Q: The target is a bacterial cytochrome: MAKTLIAVIGAGEGADIASMALAEALGKAIAEQGWILVTGGRNVGIMEAVHRGAKQIPDSVTVGILPSRNTPASPFVDIPIVTDMGNARNNVIVLSAKVIIACGDGGPGTVSEIALALKSEKPVILLGASQAFIHFFQSLGKERIFVASSPEHAIELVKQWIKNQK

The starting design is an 80-residue minibinder: SRLEKAIELFEEFLEALKKKDFEKAEEIKEEFEELGYEFLVDVAEVLIDSVKKAKEVDEEEFEQYREVMIEKIIEYDKQQ

Structure prediction before any mutation:
């Protein structure tokens, strides 16, 4: 049986405490569904927080798509995929996932990843974003952009999307 | 400076899109990459597609695009 991959993206070094707390709760919630979490795999910011949350669930599986052969993976990554592609590896993250969840107001890298997702007609859920960020992406991505009020709401939006793809 | 040029190019990019001058917008998109602002290339592609599909230019949307993206361009420059 093929497992569902859910990507989580967000700020690295610049992530704030509130966004990291949301990411940790989100990671746990994803793992509770039996879904596979995929990120950029680095031990920083949203990537680290969401993997840490997922690993609270026994038998969870987490995937990290690493930018270079010399980038150490977060210790909460079960399956490191080494690309040596730098930022180009973001396509692997986005294209492999059924749904992309952006946690917090990300930086330029997050904005680029959301753009890649929209180009590929992938749904993007915004969790913990400012109103300016929400408005920007809703204008840009229209029906492919969803806004979650909580990690639990994000899970419900994922379920609704998957159900509607049948 | 490189930052000042990136901001100027992005504003020119938005003006080209308002006029639906997609040939000019594509040229500026390539200048983003040459200038080292690769993250703008993906955003520019989505913006071009969105404006091609839109019936009318929405000035409020374009002001939002400018405000958010100038902040990200500045943030990107600081990370270099």
């Amino acid at each position: 049986m093929a497992k569902t991959l859910i990507a989580v993206i967000g700020a690295g070094e610049g992530a704030d405490i509130a966004s990291m707390a949301l990411a940790e709760a989100l990671g746990k919630a994803i793992a509770e569904q039996g879904w596979i979490l995929v990120t950029g795999g680095r031990n920083v910011g949203i990537m680290e927080a969401v993997h840490r949350g997922a690993k609270q669930i026994p038998d969870s599986v987490t995937v990290g798509i690493l930018p270079s052969r010399n980038t150490p993976a977060s210790p909460f990554v079960d399956i490191p995929i080494v690309t040596d592609m730098g930022n180009a590896r973001n396509n692997v993250i986005v294209l492999s996932a059924k749904v992309i969840i952006a946690c917090g107001d990300g930086g330029p890298g997050t904005v680029s990843e959301i753009a890649l997702a929209l180009k590929s007609e992938k749904p993007v859920i915004l969790l913990g974003a400012s109103q300016a960020f929400i408005h920007f992406f809703q204008s840009l991505g229209k029906e492919r952009i969803f806004v979650a009020s909580s990690p639990e709401h994000a899970i419900e939006l994922v379920k609704q999307w998957i159900k509607n793809q049948k | 400076s490189r930052l000042e040029k990136a901001i100027e190019l992005f504003e020119e990019f938005l003006e080209a899109l308002k006029k639906k001058d997609f040939e000019k917008a594509e040229e500026i998109k390539e200048e983003f990459e040459e200038l080292g602002y690769e993250f703008l290339v993906d955003v520019a592609e989505v913006l071009i597609d969105s404006v091609k599909k839109a019936k009318e230019v929405d000035e409020e949307e374009f002001e939002q695009y400018r405000e958010v993206m100038i902040e990200k361009i500045i943030e990107y420059d600081k990370q270099q």

All structures and binding effects here are computed predictions that only experiments could confirm.

What happens with V43T+E75F in the binder?

A: It scores far below the parent, meaning the best design so far. In the parent, binder V43 only grazes target V111 and A115, and binder E75 rests against target P108. The variant has no reliably predicted binding pose, so the damage cannot be traced to either substitution.

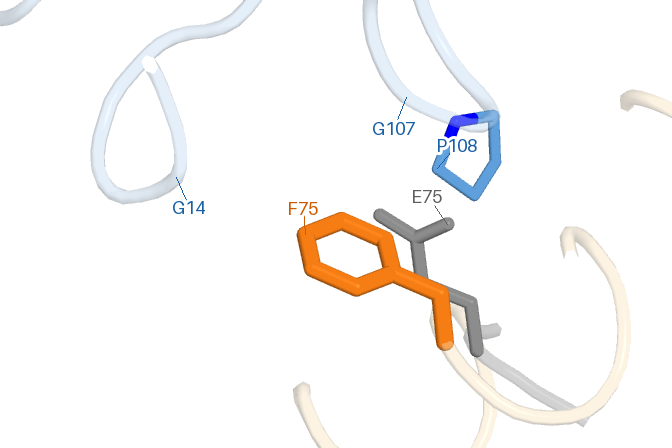
E75F beside target G14, G107 and P108, with the old side chain gray, the new one orange and target residues blue. Only one of the repeated predictions is pictured each time, with dashes for its possible hydrogen bonds; the text goes by what most predictions agree on, which may be fewer bonds.

Q: What about Y65D+V68E?

A: This pair is predicted to weaken binding greatly. Both positions lie on binder helix 4 and touch target F136, with Y65 also reaching target S139. No dependable pose emerges, plausibly because acidic side chains make poor cover for an aromatic ring.

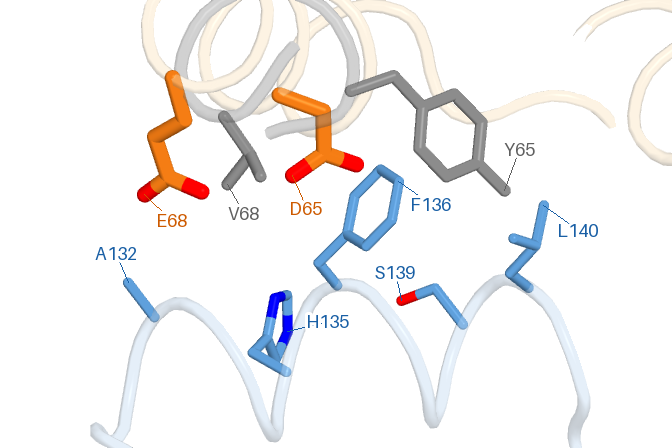
Y65D+V68E laid onto the parent's pose, near target F136, S139 and L140.

Q: How does E45Q+K72A fare?

A: It is far inferior by the score. Binder E45 forms a salt bridge with target K119, while binder K72 hydrogen-bonds to the backbone of target G106 and lies along G107 and V111. Glutamine lacks the charge and alanine the reach, so either loss could explain why the variant cannot be placed with confidence.

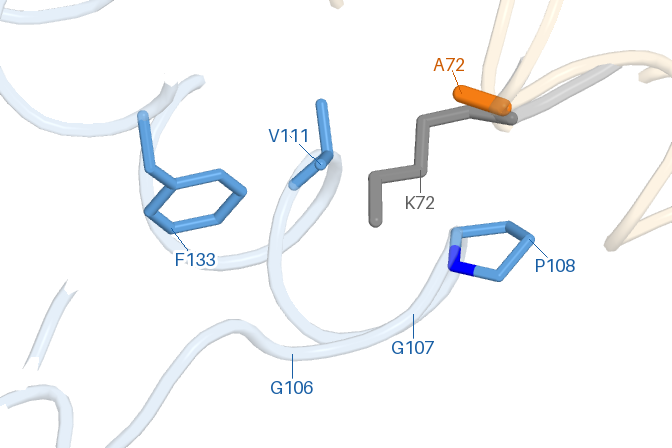
K72A laid onto the parent's pose, near target G106, G107 and V111.

Q: And E61S+V68M?

A: It scores about level with the parent, which stays. Methionine extends the binder's contact from target F136 to A132 and F133. Serine gives up the salt bridge to target K142, and binder D42 loses its bridge to target K119. Gains and losses may cancel.

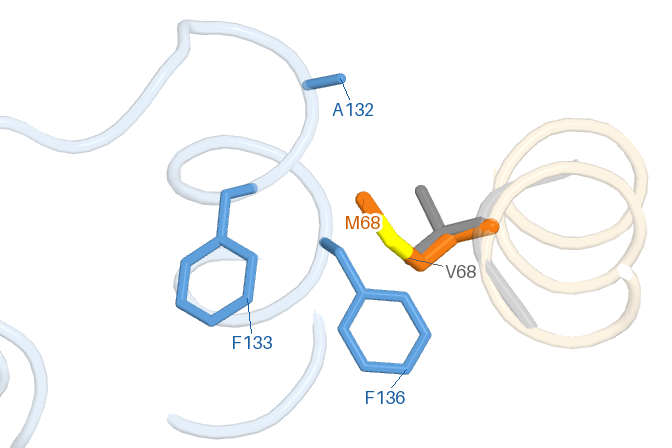
V68M with target A132, F133 and F136.

Q: What does L47K+E61K do?

A: Predicted binding weakens sharply. Binder K47 still touches target L140, but offers a charged group where leucine matched a hydrophobic neighbor. Binder K61 has no stable contact, and replaces the acidic partner of target K142 with a like charge. Either mismatch could contribute.

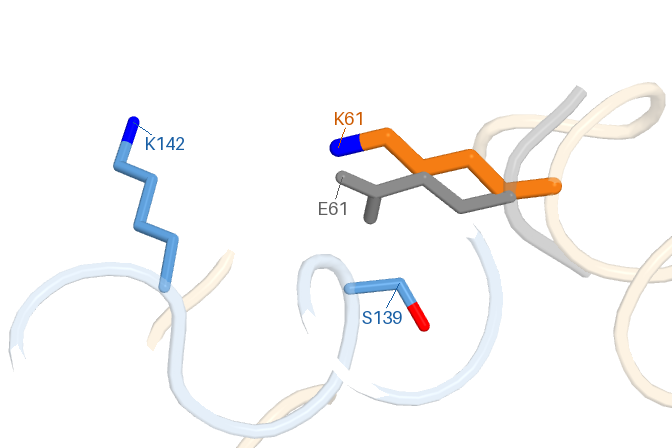
E61K with target S139 and K142.

Q: What about Q64A alone?

A: It scores below the parent. Binder Q64 hydrogen-bonds to the backbone of target A132 and leans on H135 and F136, whereas alanine keeps only H135. The bridge from binder D42 to target K119 also goes. Alanine is probably too small to cover this part of the target helix.

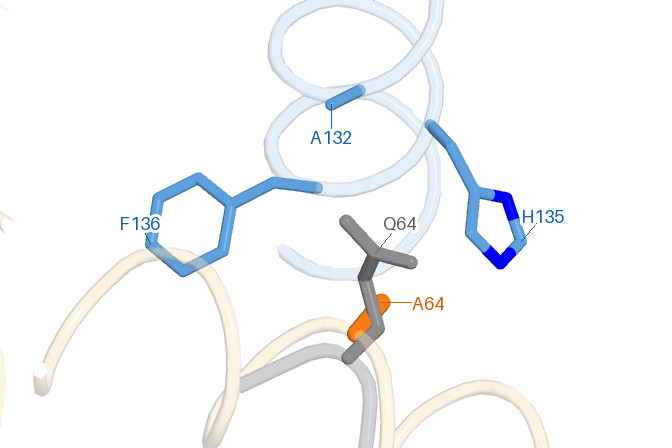
Q64A with target A132, H135 and F136.

Q: And F39T?

A: It is predicted to weaken binding severely. F39, on binder helix 3, sits against target P108, and with threonine there is no trustworthy pose. Aromatic rings stack well on proline, so the short, polar replacement likely removes an anchor.

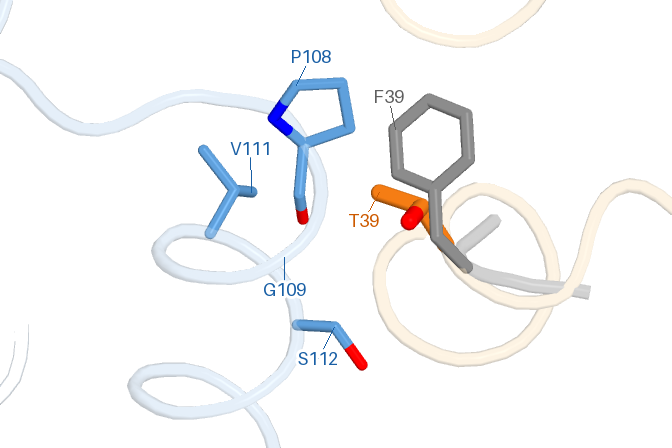
F39T laid onto the parent's pose, near target P108, V111 and S112.

Q: How does E61M compare?

A: The score is essentially unchanged, and the substitution is not kept. Methionine still touches target S139 but cannot form the salt bridge to K142, while binder Y65 gains a hydrogen bond to target S139. That salt bridge therefore seems dispensable.

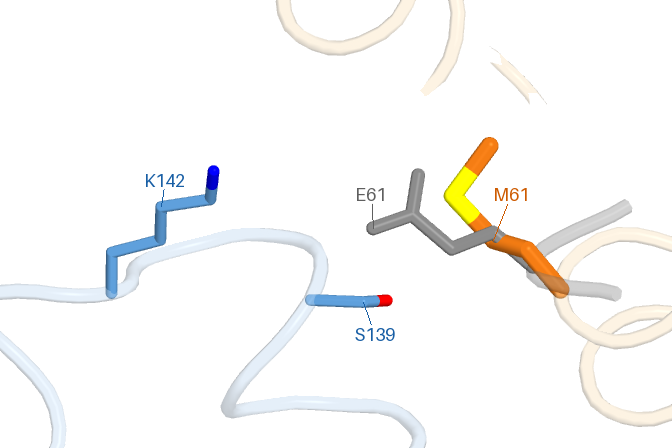
E61M with target S139 and K142.

Q: What comes of Y65K+Y76L?

A: It is inferior by the score. The binder shifts, and its L76 reaches target G107 and V111 as well as P108. Binder K65 hydrogen-bonds to the backbone of target S139 but loses tyrosine's contact with F136. Uncovering that ring may outweigh the gains, though the paired substitutions and the shift blur the cause.

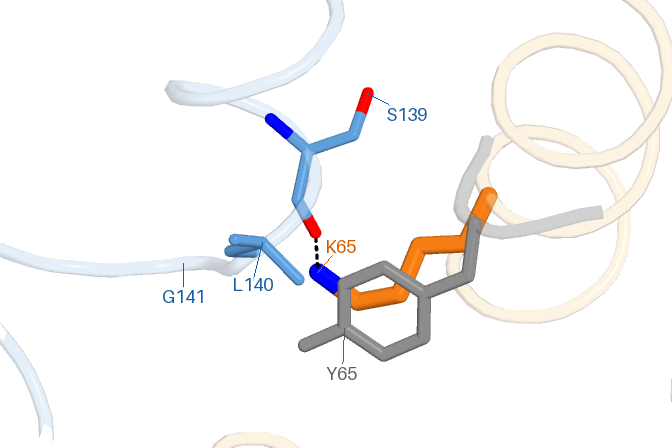
Y65K with the parent laid onto the new pose, near target S139, L140 and G141.

Q: What about E61F?

A: It scores far below the parent. Glutamate's contacts with target S139 and K142 give way to an uncertain pose. Since methionine is tolerated, the lost charge is an unlikely cause. A rigid ring may fit poorly, but the contacts do not settle it.

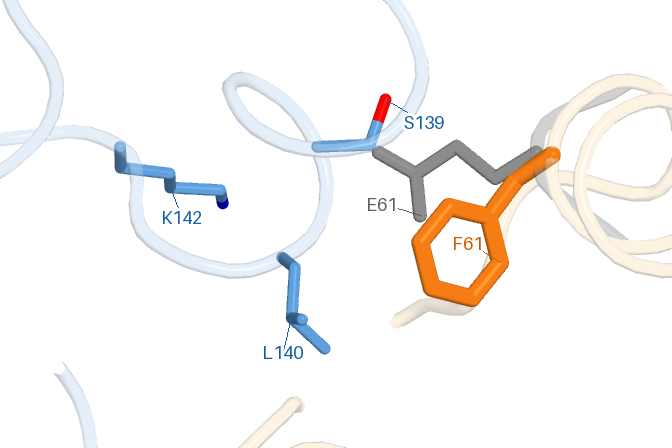
E61F with target S139, L140 and K142.

Q: And Y65I+K72Y?

A: A large loss of binding is predicted. The variant removes both the tyrosine lying on target F136 and the lysine amine bonded to target G106, and has no convincing pose. Either could matter. The starting design is still the parent.

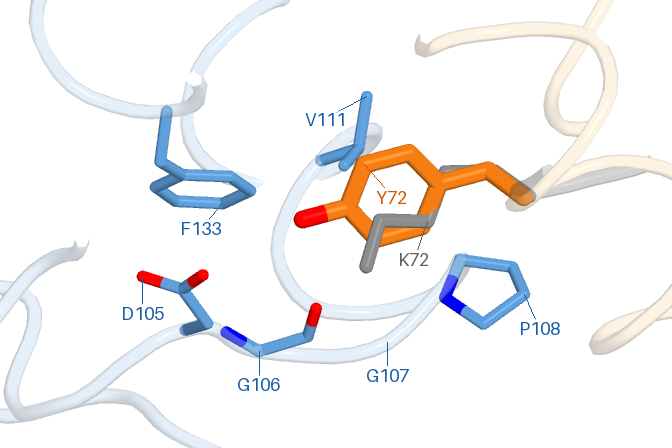
K72Y laid onto the parent's pose, near target G106, G107 and V111.

Q: How does E45Y+E61T fare?

A: It scores above the parent and takes its place. Binder Y45 lies against target K119 without the former salt bridge, perhaps because a ring suits lysine's hydrocarbon stem. Binder T61 just brushes target S139. Elsewhere, binder D42 and V43 settle against target A115, and binder Y65 hydrogen-bonds to target S139. Neither substitution can be credited alone.

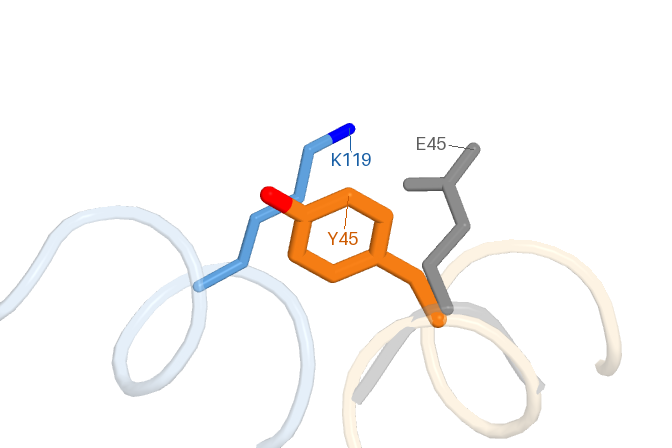
E45Y with target K119.

Q: On that parent, what does D42N+E75L do?

A: It is predicted to weaken binding. Binder N42 still touches target A115 and L116 but loses the salt bridge to K119, while binder L75 meets target P108 as glutamate does. The lost bridge is the likelier cause, though it is not isolated.

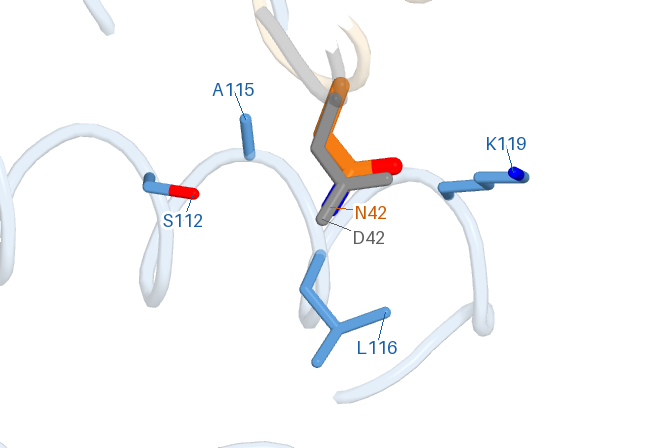
D42N with target S112, A115, L116 and K119.

Q: What about D42F+K72Q?

A: It falls far below the parent in score. Phenylalanine cannot keep aspartate's salt bridge to target K119, and glutamine may be too short to reach target G106 as lysine does. Without a reliable pose, both explanations remain inferences.

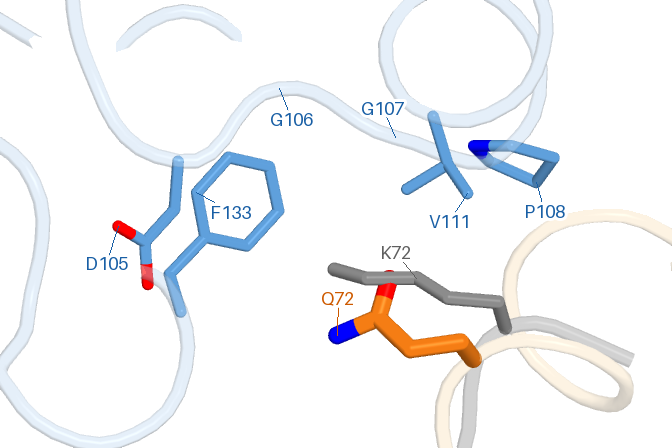
K72Q laid onto the parent's pose, near target G106, G107 and V111.

Q: And Q64I+M69Q?

A: By the score it is much inferior. Isoleucine cannot make glutamine's hydrogen bond to target A132, and binder Q69 brings a polar amide to where methionine meets hydrophobic target V111 and F136. Either may explain why the binder finds no clear placement.

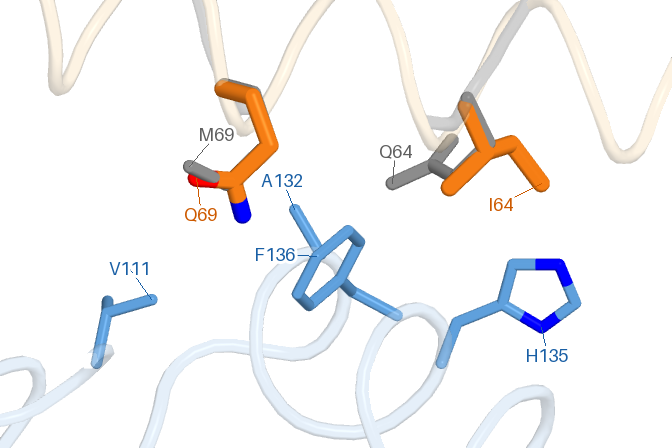
Q64I+M69Q laid onto the parent's pose, near target V111, A132, H135 and F136.

Q: What happens with V68F?

A: It is predicted to strengthen binding and is carried forward. Valine touches only target F136, whereas phenylalanine also reaches V111, A132 and F133. The larger ring appears to fill a hydrophobic hollow between target helices.

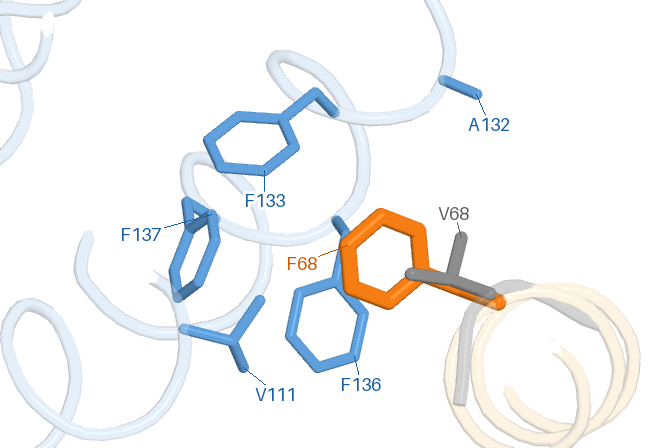
V68F with target V111, A132, F133 and F136.

Q: How does D42E+L47I compare?

A: It scores about the same, so the parent stays. Binder E42 keeps the bridge to target K119 while leaving A115 and L116, and binder I47 still meets target L140. This suggests that charge matters more than exact shape at binder position 42.

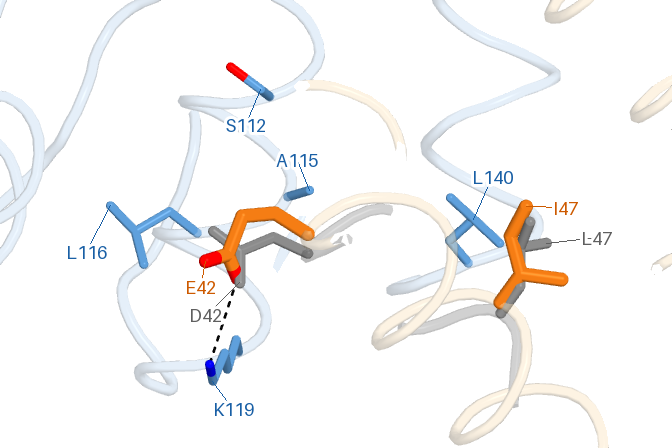
D42E+L47I with target A115, L116, K119 and L140.

Q: What about Q64L+Y65W?

A: It is superior by the score and becomes the parent. Binder L64 stays against target H135, giving up the hydrogen bond that glutamine now makes to it. Binder W65 keeps tyrosine's contacts with target F136 and L140 and its hydrogen bond to S139, while binder L47 leaves target L140. Broader hydrophobic cover may help, but the contacts neither explain the gain clearly nor divide the credit.

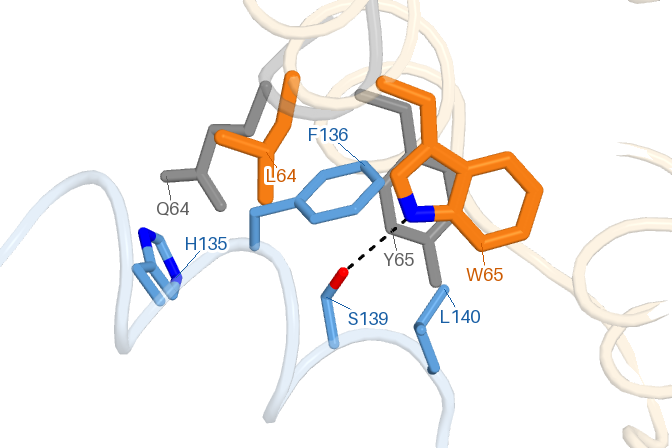
Q64L+Y65W with target H135, F136, S139 and L140.

Q: Which design is best overall?

A: The one carrying E45Y+E61T+Q64L+Y65W+V68F, which scores far above the start and has a confidently predicted interface: SRLEKAIELFEEFLEALKKKDFEKAEEIKEEFEELGYEFLVDVAYVLIDSVKKAKEVDEETFELWREFMIEKIIEYDKQQ

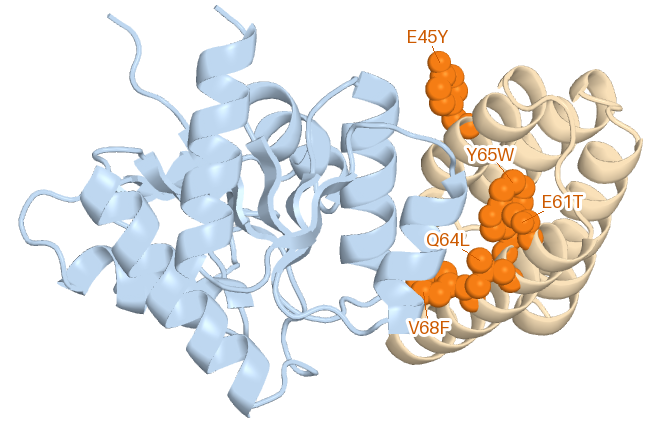
The final complex, with the target pale blue, the binder pale orange and the substituted side chains as orange spheres.

Q: What does this target want from a binder?

A: The predictions favor large hydrophobic side chains on binder helix 4, covering target V111, F133, F136 and L140. Binder F68 has the clearest support, alongside W65 and M69, with L64 against target H135. They also favor an aromatic residue at binder position 39 against target P108, an acid at 42 and perhaps tyrosine at 45 beside target K119, and lysine at 72 reaching the backbone of target G106. The evidence for 42, 45, 65, 69 and 72 comes only from paired substitutions.

On the binder, the predictions argue against threonine at 39, alanine at 64 and, less directly, charged or strongly polar side chains at 47, 65, 68 and 69. Position 61 appears to need no salt bridge and accepts serine, threonine or methionine, but phenylalanine, and possibly lysine, is best avoided there.